# Side-chain edits to a minibinder against a Pseudogymnoascus cyanovirin-N domain protein

A binder at this site must cover exposed aromatic and aliphatic side chains on the target's strands while accommodating the hydroxyl and charged groups around them. Burying nonpolar surface is generally favorable, but polar groups that lose their water need replacement partners.

The target is a cyanovirin-N domain-containing protein from an unclassified Pseudogymnoascus, and the sequence shown may be one domain of it. The binder is a 63-residue, three-helix minibinder. Nothing here is measured: all structures and effects on binding are model predictions.

Target sequence: MHFTGTALSLLLALPLPLANPCASGEIGIGYTVFTSIGTGPGGPGPTHVDSTIFADNCDTLDNAADRSNFCTASWSDGYGASCYENDALSVLVPGQLYFPCYKPSGNGLCGNFLFGHAQVFFCCQKLG

Starting binder: NRLAERLRMAVDNLAEKPGSEEEAIEFMKKFVREDLPDDTPEARKVKDKIMRILDEWKKEVQQ

Co-folded model of the target and the binder:
Amino acid sequence: MHFTGTALSLLLALPLPLANPCASGEIGIGYTVFTSIGTGPGGPGPTHVDSTIFADNCDTLDNAADRSNFCTASWSDGYGASCYENDALSVLVPGQLYFPCYKPSGNGLCGNFLFGHAQVFFCCQKLG
Amino acid sequence: NRLAERLRMAVDNLAEKPGSEEEAIEFMKKFVREDLPDDTPEARKVKDKIMRILDEWKKEVQQ
């Protein structure tokens, strides 16, 4: 079978569907990590870590900039996390508490960007 | 039961830290009692269901 480099390039260029870390109807909590690609002095900028609450499709529901610990992050009004020793137990979004939280079985990736990634550390079930 | 499975996963994560599964179950019961809402009949029913699951699990652990 003849395989061309064009076919390989198309596979790398296509948006591959990633398995969502959390089940349908759950939310995730974790981090969004970016490395700025620098055109300024000193080359690439520092890595930025934001704490993030994710929908089940990996959309961002809330983001706390420059917070590398989601248990102490300053979330928007109506958002929050309750933790035990840095592990999430529950996550609040406006109008809905999610409990219990648990570690996903996979790698937790909630999207993969050219210069960063989003990673879920806990998935939380809708309470009720 | 998906709820029971999720509760077991959460408690098992806590047990890695405090050293015993029974202690982790009791911590989770305290959290449920104190931190989950109970301001509507529906919320109280959910709390009661969770407490029953945890109590049944504690009985298994004590054997």

Each variant is made from, and compared with, the incumbent, the best design so far. All edits are in the binder.

## 1. p.Val32Phe

The edit p.Val32Phe is predicted to destabilize the complex severely. Val32, in helix 2, packs against the target's Phe99, whereas the variant has no reliable binding pose. The larger ring plausibly cannot fit beside Phe99.

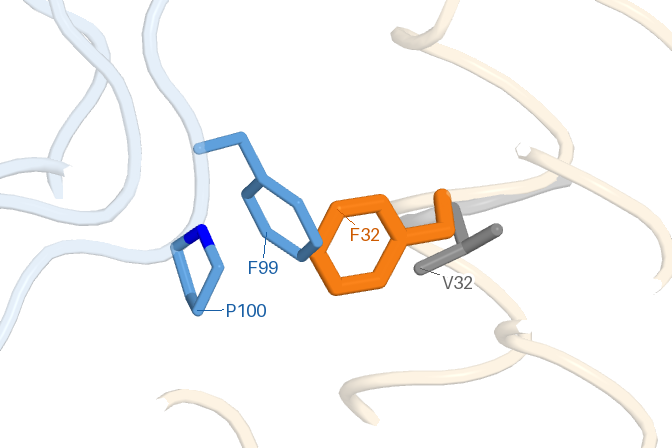
The p.Val32Phe variant is overlaid on the earlier pose near target Phe99 and Pro100, with the old side chain gray, the new one orange and target residues blue. Dashes in these pictures mark polar contacts in a single prediction; the text follows the consensus of the predictions, so the two can differ.

## 2. p.Val32Ala

With p.Val32Ala, the predicted effect is neutral. Alanine still contacts the target's Phe99, suggesting that a small nonpolar group is enough here. The incumbent keeps valine.

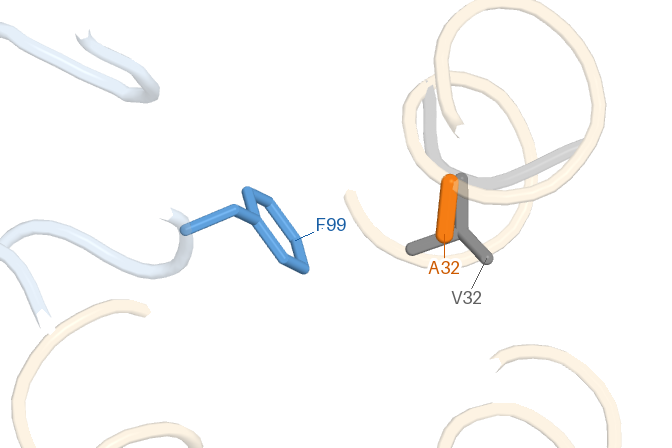
The p.Val32Ala edit is shown with target Phe99.

## 3. p.Arg2Lys and p.Leu14Lys

Combining p.Arg2Lys and p.Leu14Lys has a strongly negative predicted effect. In helix 1 of the incumbent, Arg2 forms a salt bridge with target Glu26, and Leu14 packs against target Tyr84 and Leu89. The variant cannot be placed with confidence. Burying a charge at position 14 is the likelier cause, since position 2 stays positive, but neither edit is isolated.

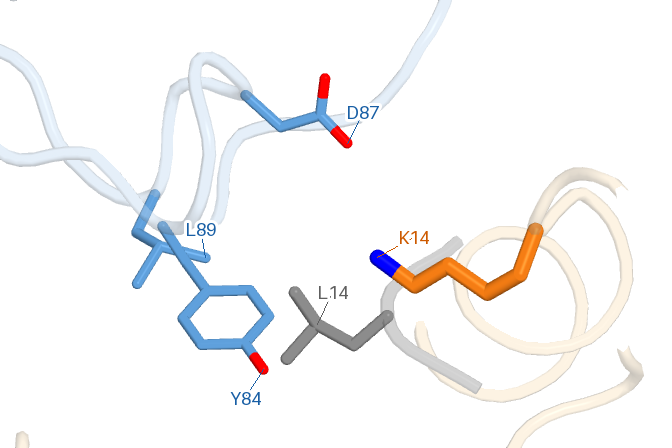
The p.Leu14Lys edit is overlaid on the earlier pose beside target Tyr84, Asp87 and Leu89.

## 4. p.Met9Ala and p.Phe27Met

The modelled interface fares about the same with p.Met9Ala and p.Phe27Met, and neither is kept. Ala9, in helix 1, retains methionine's contact with target Tyr102. In helix 2, Phe27 lies against target Tyr84 and Leu89, while Met27 reaches only Tyr84. This partial nonpolar coverage appears sufficient.

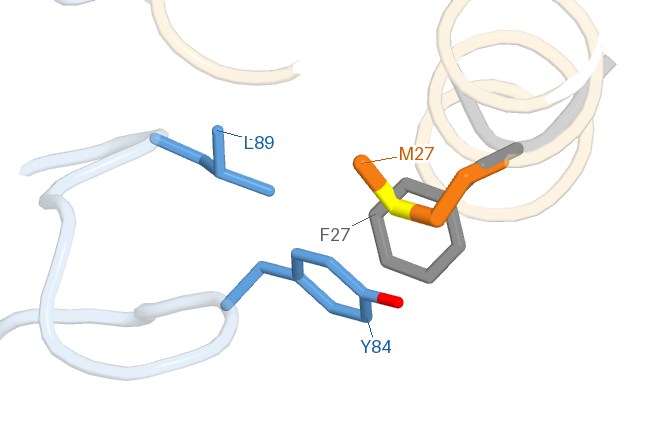
The p.Phe27Met edit is shown with target Tyr84 and Leu89.

## 5. p.Arg2Met

No appreciable change is predicted for p.Arg2Met. The salt bridge to target Glu26 disappears, and methionine only grazes target Gln125. Binder Arg6 also pairs with Glu26 in the incumbent, which may make Arg2 dispensable. The incumbent stands.

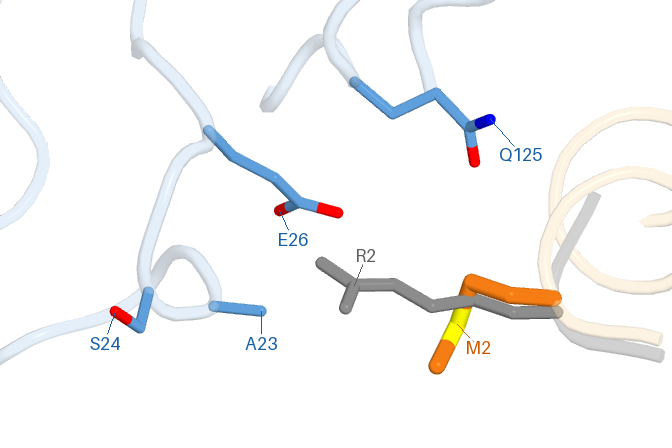
The p.Arg2Met edit is shown near target Ala23, Glu26 and Gln125.

## 6. p.Leu36Gln

The modelled interface deteriorates with p.Leu36Gln. Leu36, in the loop after helix 2, rests against target Phe99 and Leu127; with glutamine, the pose becomes uncertain. A polar amide probably suits these hydrophobic neighbors poorly.

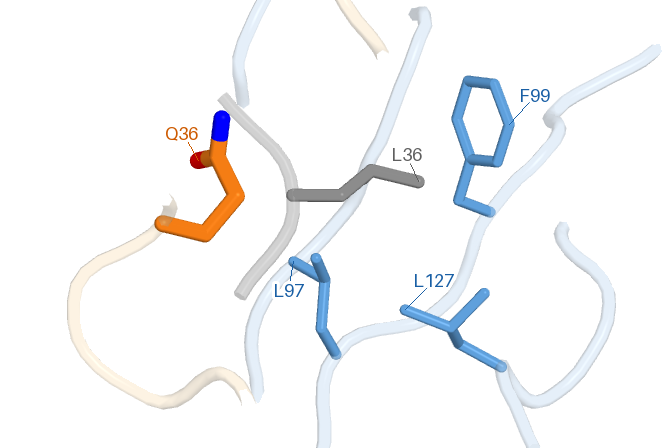
The p.Leu36Gln edit is overlaid on the earlier pose near target Leu97, Phe99 and Leu127.

## 7. p.Arg6Phe and p.Val32Tyr

Together, p.Arg6Phe and p.Val32Tyr are predicted to destabilize the complex greatly. Besides pairing with target Glu26, Arg6 in helix 1 hydrogen-bonds to target Tyr102 and packs against Pro100, Tyr102 and Gln125. No dependable pose emerges for the variant. Tyr32 may crowd target Phe99, as inferred for Phe32, but its effect cannot be separated from that of Phe6.

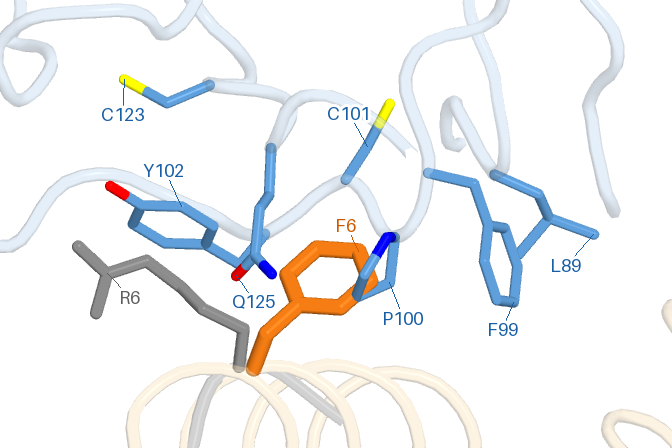
The p.Arg6Phe edit is overlaid on the earlier pose near target Pro100, Tyr102 and Gln125.

## 8. p.Phe31Tyr

For p.Phe31Tyr, the predicted effect is positive. Phe31, in helix 2, packs against target Ser82, Leu89, Ser90 and Phe99. Tyrosine preserves the packing on Leu89 and Phe99 and adds hydrogen bonds to the serines. Its hydroxyl thus appears to satisfy polar groups that phenylalanine merely covers. This variant becomes the incumbent.

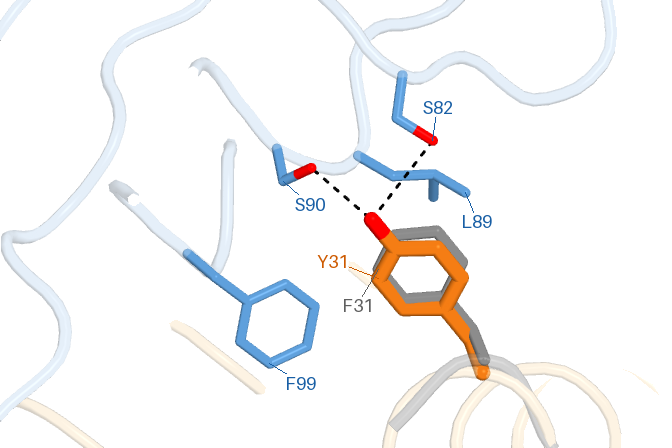
The p.Phe31Tyr edit is shown with target Ser82, Leu89, Ser90 and Phe99.

## 9. p.Met9Arg

The edit p.Met9Arg is predicted to destabilize the complex. Arginine keeps the contact with target Tyr102 and gains a hydrogen bond to the backbone of target Lys103. However, binder Asn13, one helical turn away, loses its hydrogen bonds to target Asp87 and Lys103. That loss may outweigh the gain.

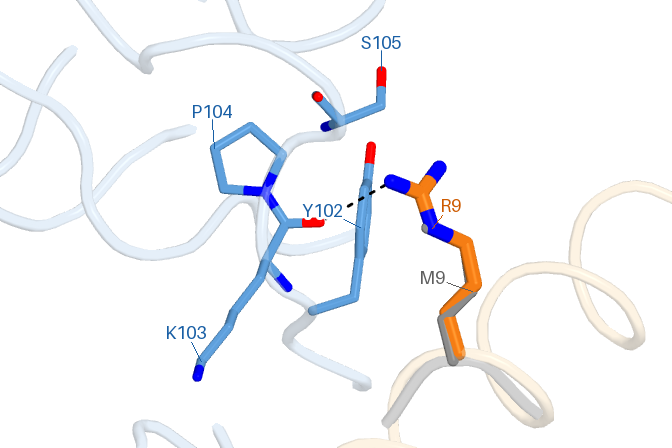
The p.Met9Arg edit is shown near target Tyr102, Lys103 and Pro104.

## 10. p.Met9Arg and p.Ala10Ser

When p.Met9Arg is paired with p.Ala10Ser, the modelled interface deteriorates. Ala10, in helix 1, only brushes target Pro100, Cys101 and Tyr102, whereas serine hydrogen-bonds to the Cys101 backbone. Arg9 makes the same contacts as before, and binder Asn13 again loses its hydrogen bonds, so serine does not appear to compensate.

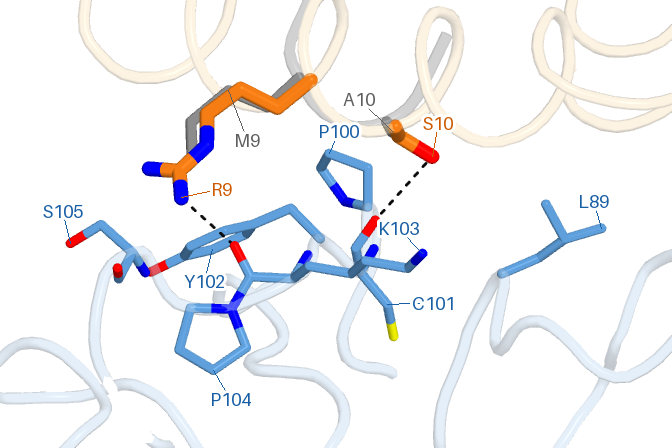
The p.Met9Arg and p.Ala10Ser edits are shown near target Cys101, Tyr102 and Lys103.

## 11. p.Arg6Phe and p.Ile50Val

The predicted effect of p.Arg6Phe with p.Ile50Val is sharply negative, and no trustworthy pose remains. Phenylalanine cannot reproduce Arg6's polar bonds to target Glu26 and Tyr102, while valine shortens a helix 3 side chain that packs against target Phe99. Both variants containing Phe6 fare poorly, which casts suspicion on that ring without isolating it.

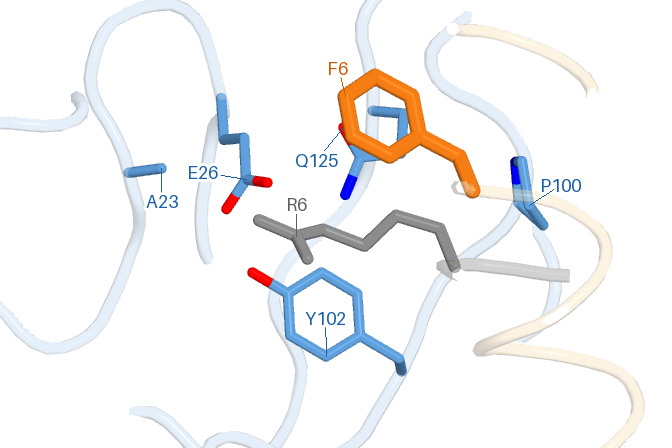
The p.Arg6Phe edit is shown near target Glu26, Pro100 and Tyr102.

## 12. p.Tyr31Phe and p.Asp35Asn

Applying p.Tyr31Phe and p.Asp35Asn leaves predicted stability about level. Position 31 reverts from hydrogen bonding with target Ser82 and Ser90 to packing alone. Asp35, in helix 2, has no persistent target contact; Asn35 grazes target Leu97, and binder Leu36 now packs against it. That packing may offset the lost bonds, or tyrosine's advantage may be modest. The incumbent retains Tyr31.

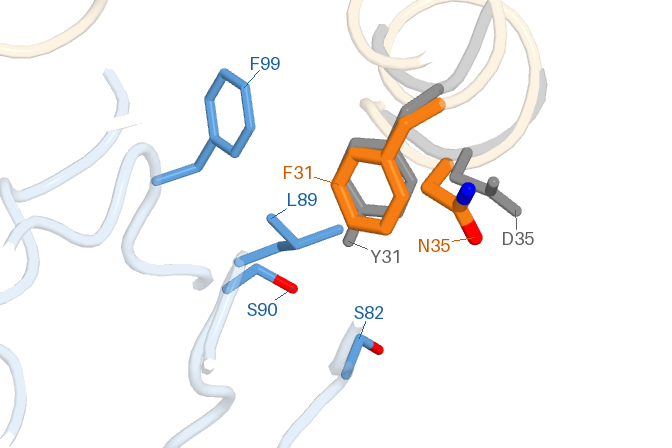
The p.Tyr31Phe and p.Asp35Asn variant is shown with target Ser82, Leu89, Ser90 and Phe99.

## 13. p.Arg6Gly

For p.Arg6Gly, the predicted effect is negligible, and the incumbent stays. Glycine gives up arginine's bonds and scarcely contacts the target. Binder Arg2, however, takes over the salt bridge to target Glu26 and the hydrogen bond to Tyr102, and adds a backbone hydrogen bond with target Gln125. One arginine apparently substitutes for the other.

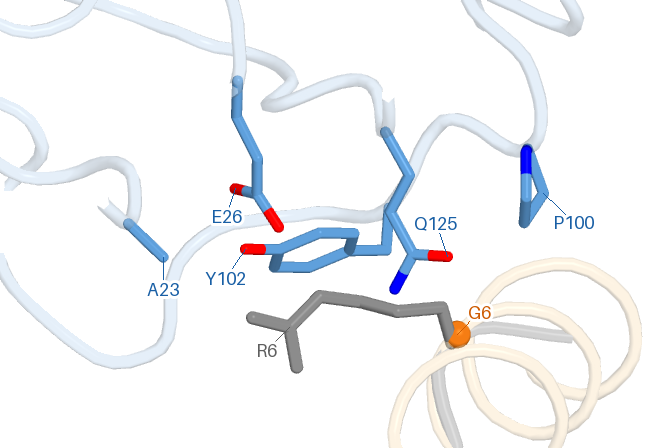
The p.Arg6Gly edit is shown near target Glu26, Pro100, Tyr102 and Gln125.

## 14. p.Asp35Asn

Alone, p.Asp35Asn is predicted neither to stabilize nor to destabilize the complex, and it is not kept. Neither residue contacts the target steadily, so the charge here seems unimportant.

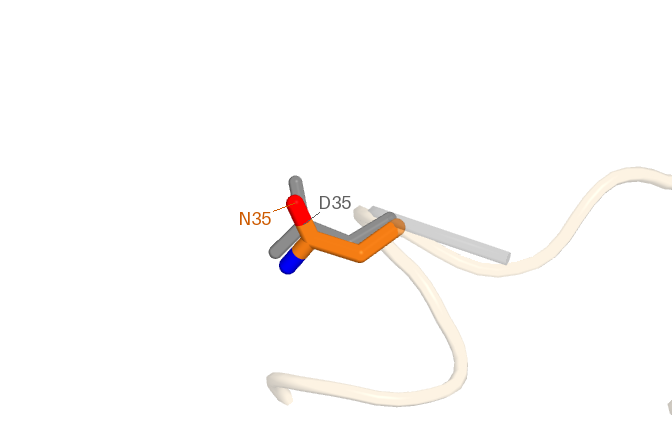
The p.Asp35Asn edit is shown, with no target residue close enough to draw.

## 15. p.Arg6Glu and p.Glu16Asn

With p.Arg6Glu and p.Glu16Asn, the modelled interface deteriorates markedly. Glu6 packs against target Tyr102 and Gln125 but places a negative charge near Glu26. Position 16, in helix 1, goes from no lasting contact to skimming target Glu85. Binder Arg2 again engages Glu26 and Tyr102, yet binder Asn13 loses its hydrogen bonds and Tyr31 loses its bond to target Ser82. Charge repulsion is a plausible cause, although the edits are not separated.

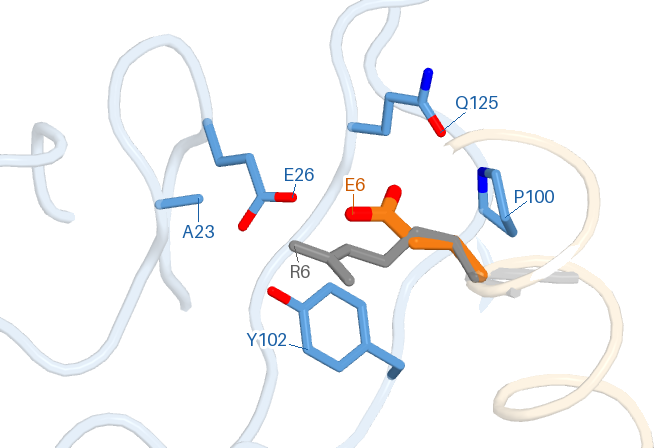
The p.Arg6Glu edit is shown near target Glu26, Tyr102 and Gln125.

## 16. p.Arg6Gly and p.Pro18Met

The combination of p.Arg6Gly and p.Pro18Met is predicted to stabilize the complex substantially. Binder Arg2 again takes over from Arg6. Pro18, in helix 1, makes no steady target contact, whereas methionine packs against target Tyr84. Because p.Arg6Gly alone is neutral, the gain likely comes from Met18 covering this aromatic ring, although Gly6 may be needed alongside it. Both edits enter the new incumbent.

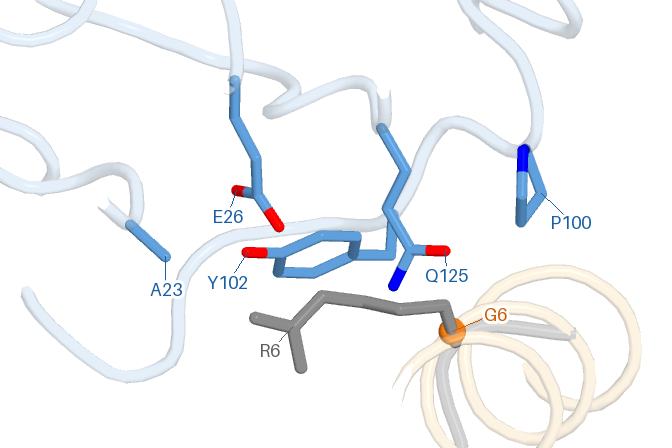
The p.Arg6Gly edit is shown with target Ala23, Glu26, Pro100, Tyr102 and Gln125.

## 17. p.Ala10Ser

The edit p.Ala10Ser has essentially no predicted effect and is not adopted. Serine turns a glancing contact into a hydrogen bond with the backbone of target Cys101, and binder Lys17 gains packing on target Tyr84. Meanwhile, binder Arg2 loses its bond to target Tyr102, so the changes may cancel.

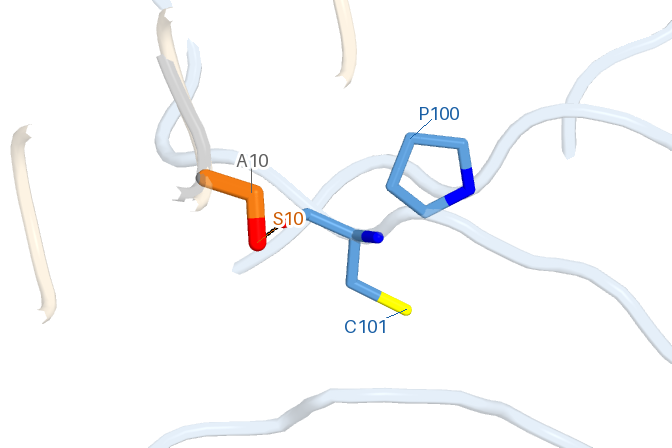
The p.Ala10Ser edit is shown with target Pro100 and Cys101.

## 18. p.Met9Ala

With p.Met9Ala, the modelled interface holds steady. Alanine still contacts target Tyr102, and binder Lys17 gains packing on target Tyr84. Methionine's length seems unnecessary, but the incumbent is retained.

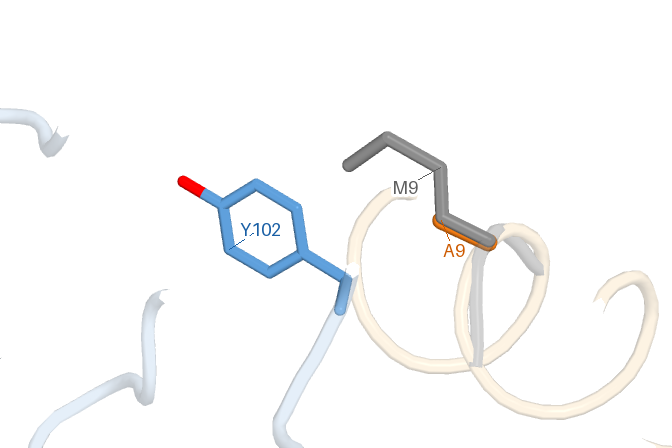
The p.Met9Ala edit is shown with target Tyr102.

## Final design and site preferences

The best design overall is variant 16, carrying p.Arg6Gly, p.Pro18Met and p.Phe31Tyr. Its interface is modelled with confidence and is predicted to be far more favorable than that of the start.

Final binder: NRLAEGLRMAVDNLAEKMGSEEEAIEFMKKYVREDLPDDTPEARKVKDKIMRILDEWKKEVQQ

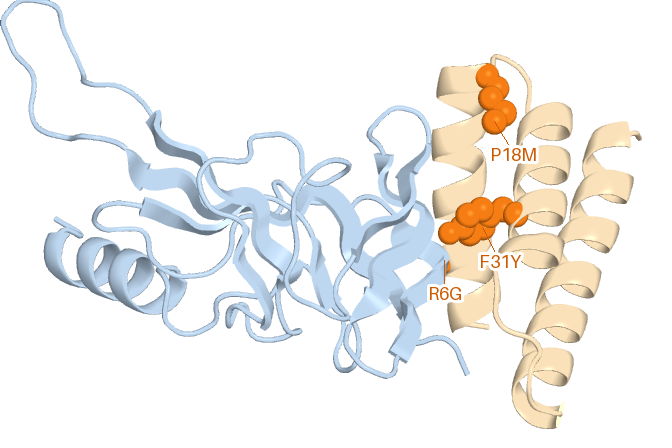
The whole final complex is shown with the target pale blue, the binder pale orange and side chains that differ from the start as orange spheres.

The predictions favor nonpolar coverage of two target patches. Binder Leu14, Met18 and Phe27 cover the Tyr84 and Leu89 patch. Binder Leu7, Met28, Val32, Leu36 and Ile50 surround target Phe99, with Leu36, Pro37 and Val46 against target Leu127. Between the patches, tyrosine at binder position 31 combines packing with hydrogen bonds to target Ser82 and Ser90, though the size of its advantage is uncertain.

At the edges, the predictions favor an arginine at binder position 2 or 6 to meet target Glu26 and Tyr102, and preserving binder Asn13's bonds to target Asp87 and Lys103. Alanine suffices at binder positions 9 and 32.

They disfavor an aromatic ring at binder position 32, glutamine at 36 and arginine at 9. Lysine at 14 and phenylalanine or glutamate at 6 also look best avoided, although that evidence comes only from paired edits.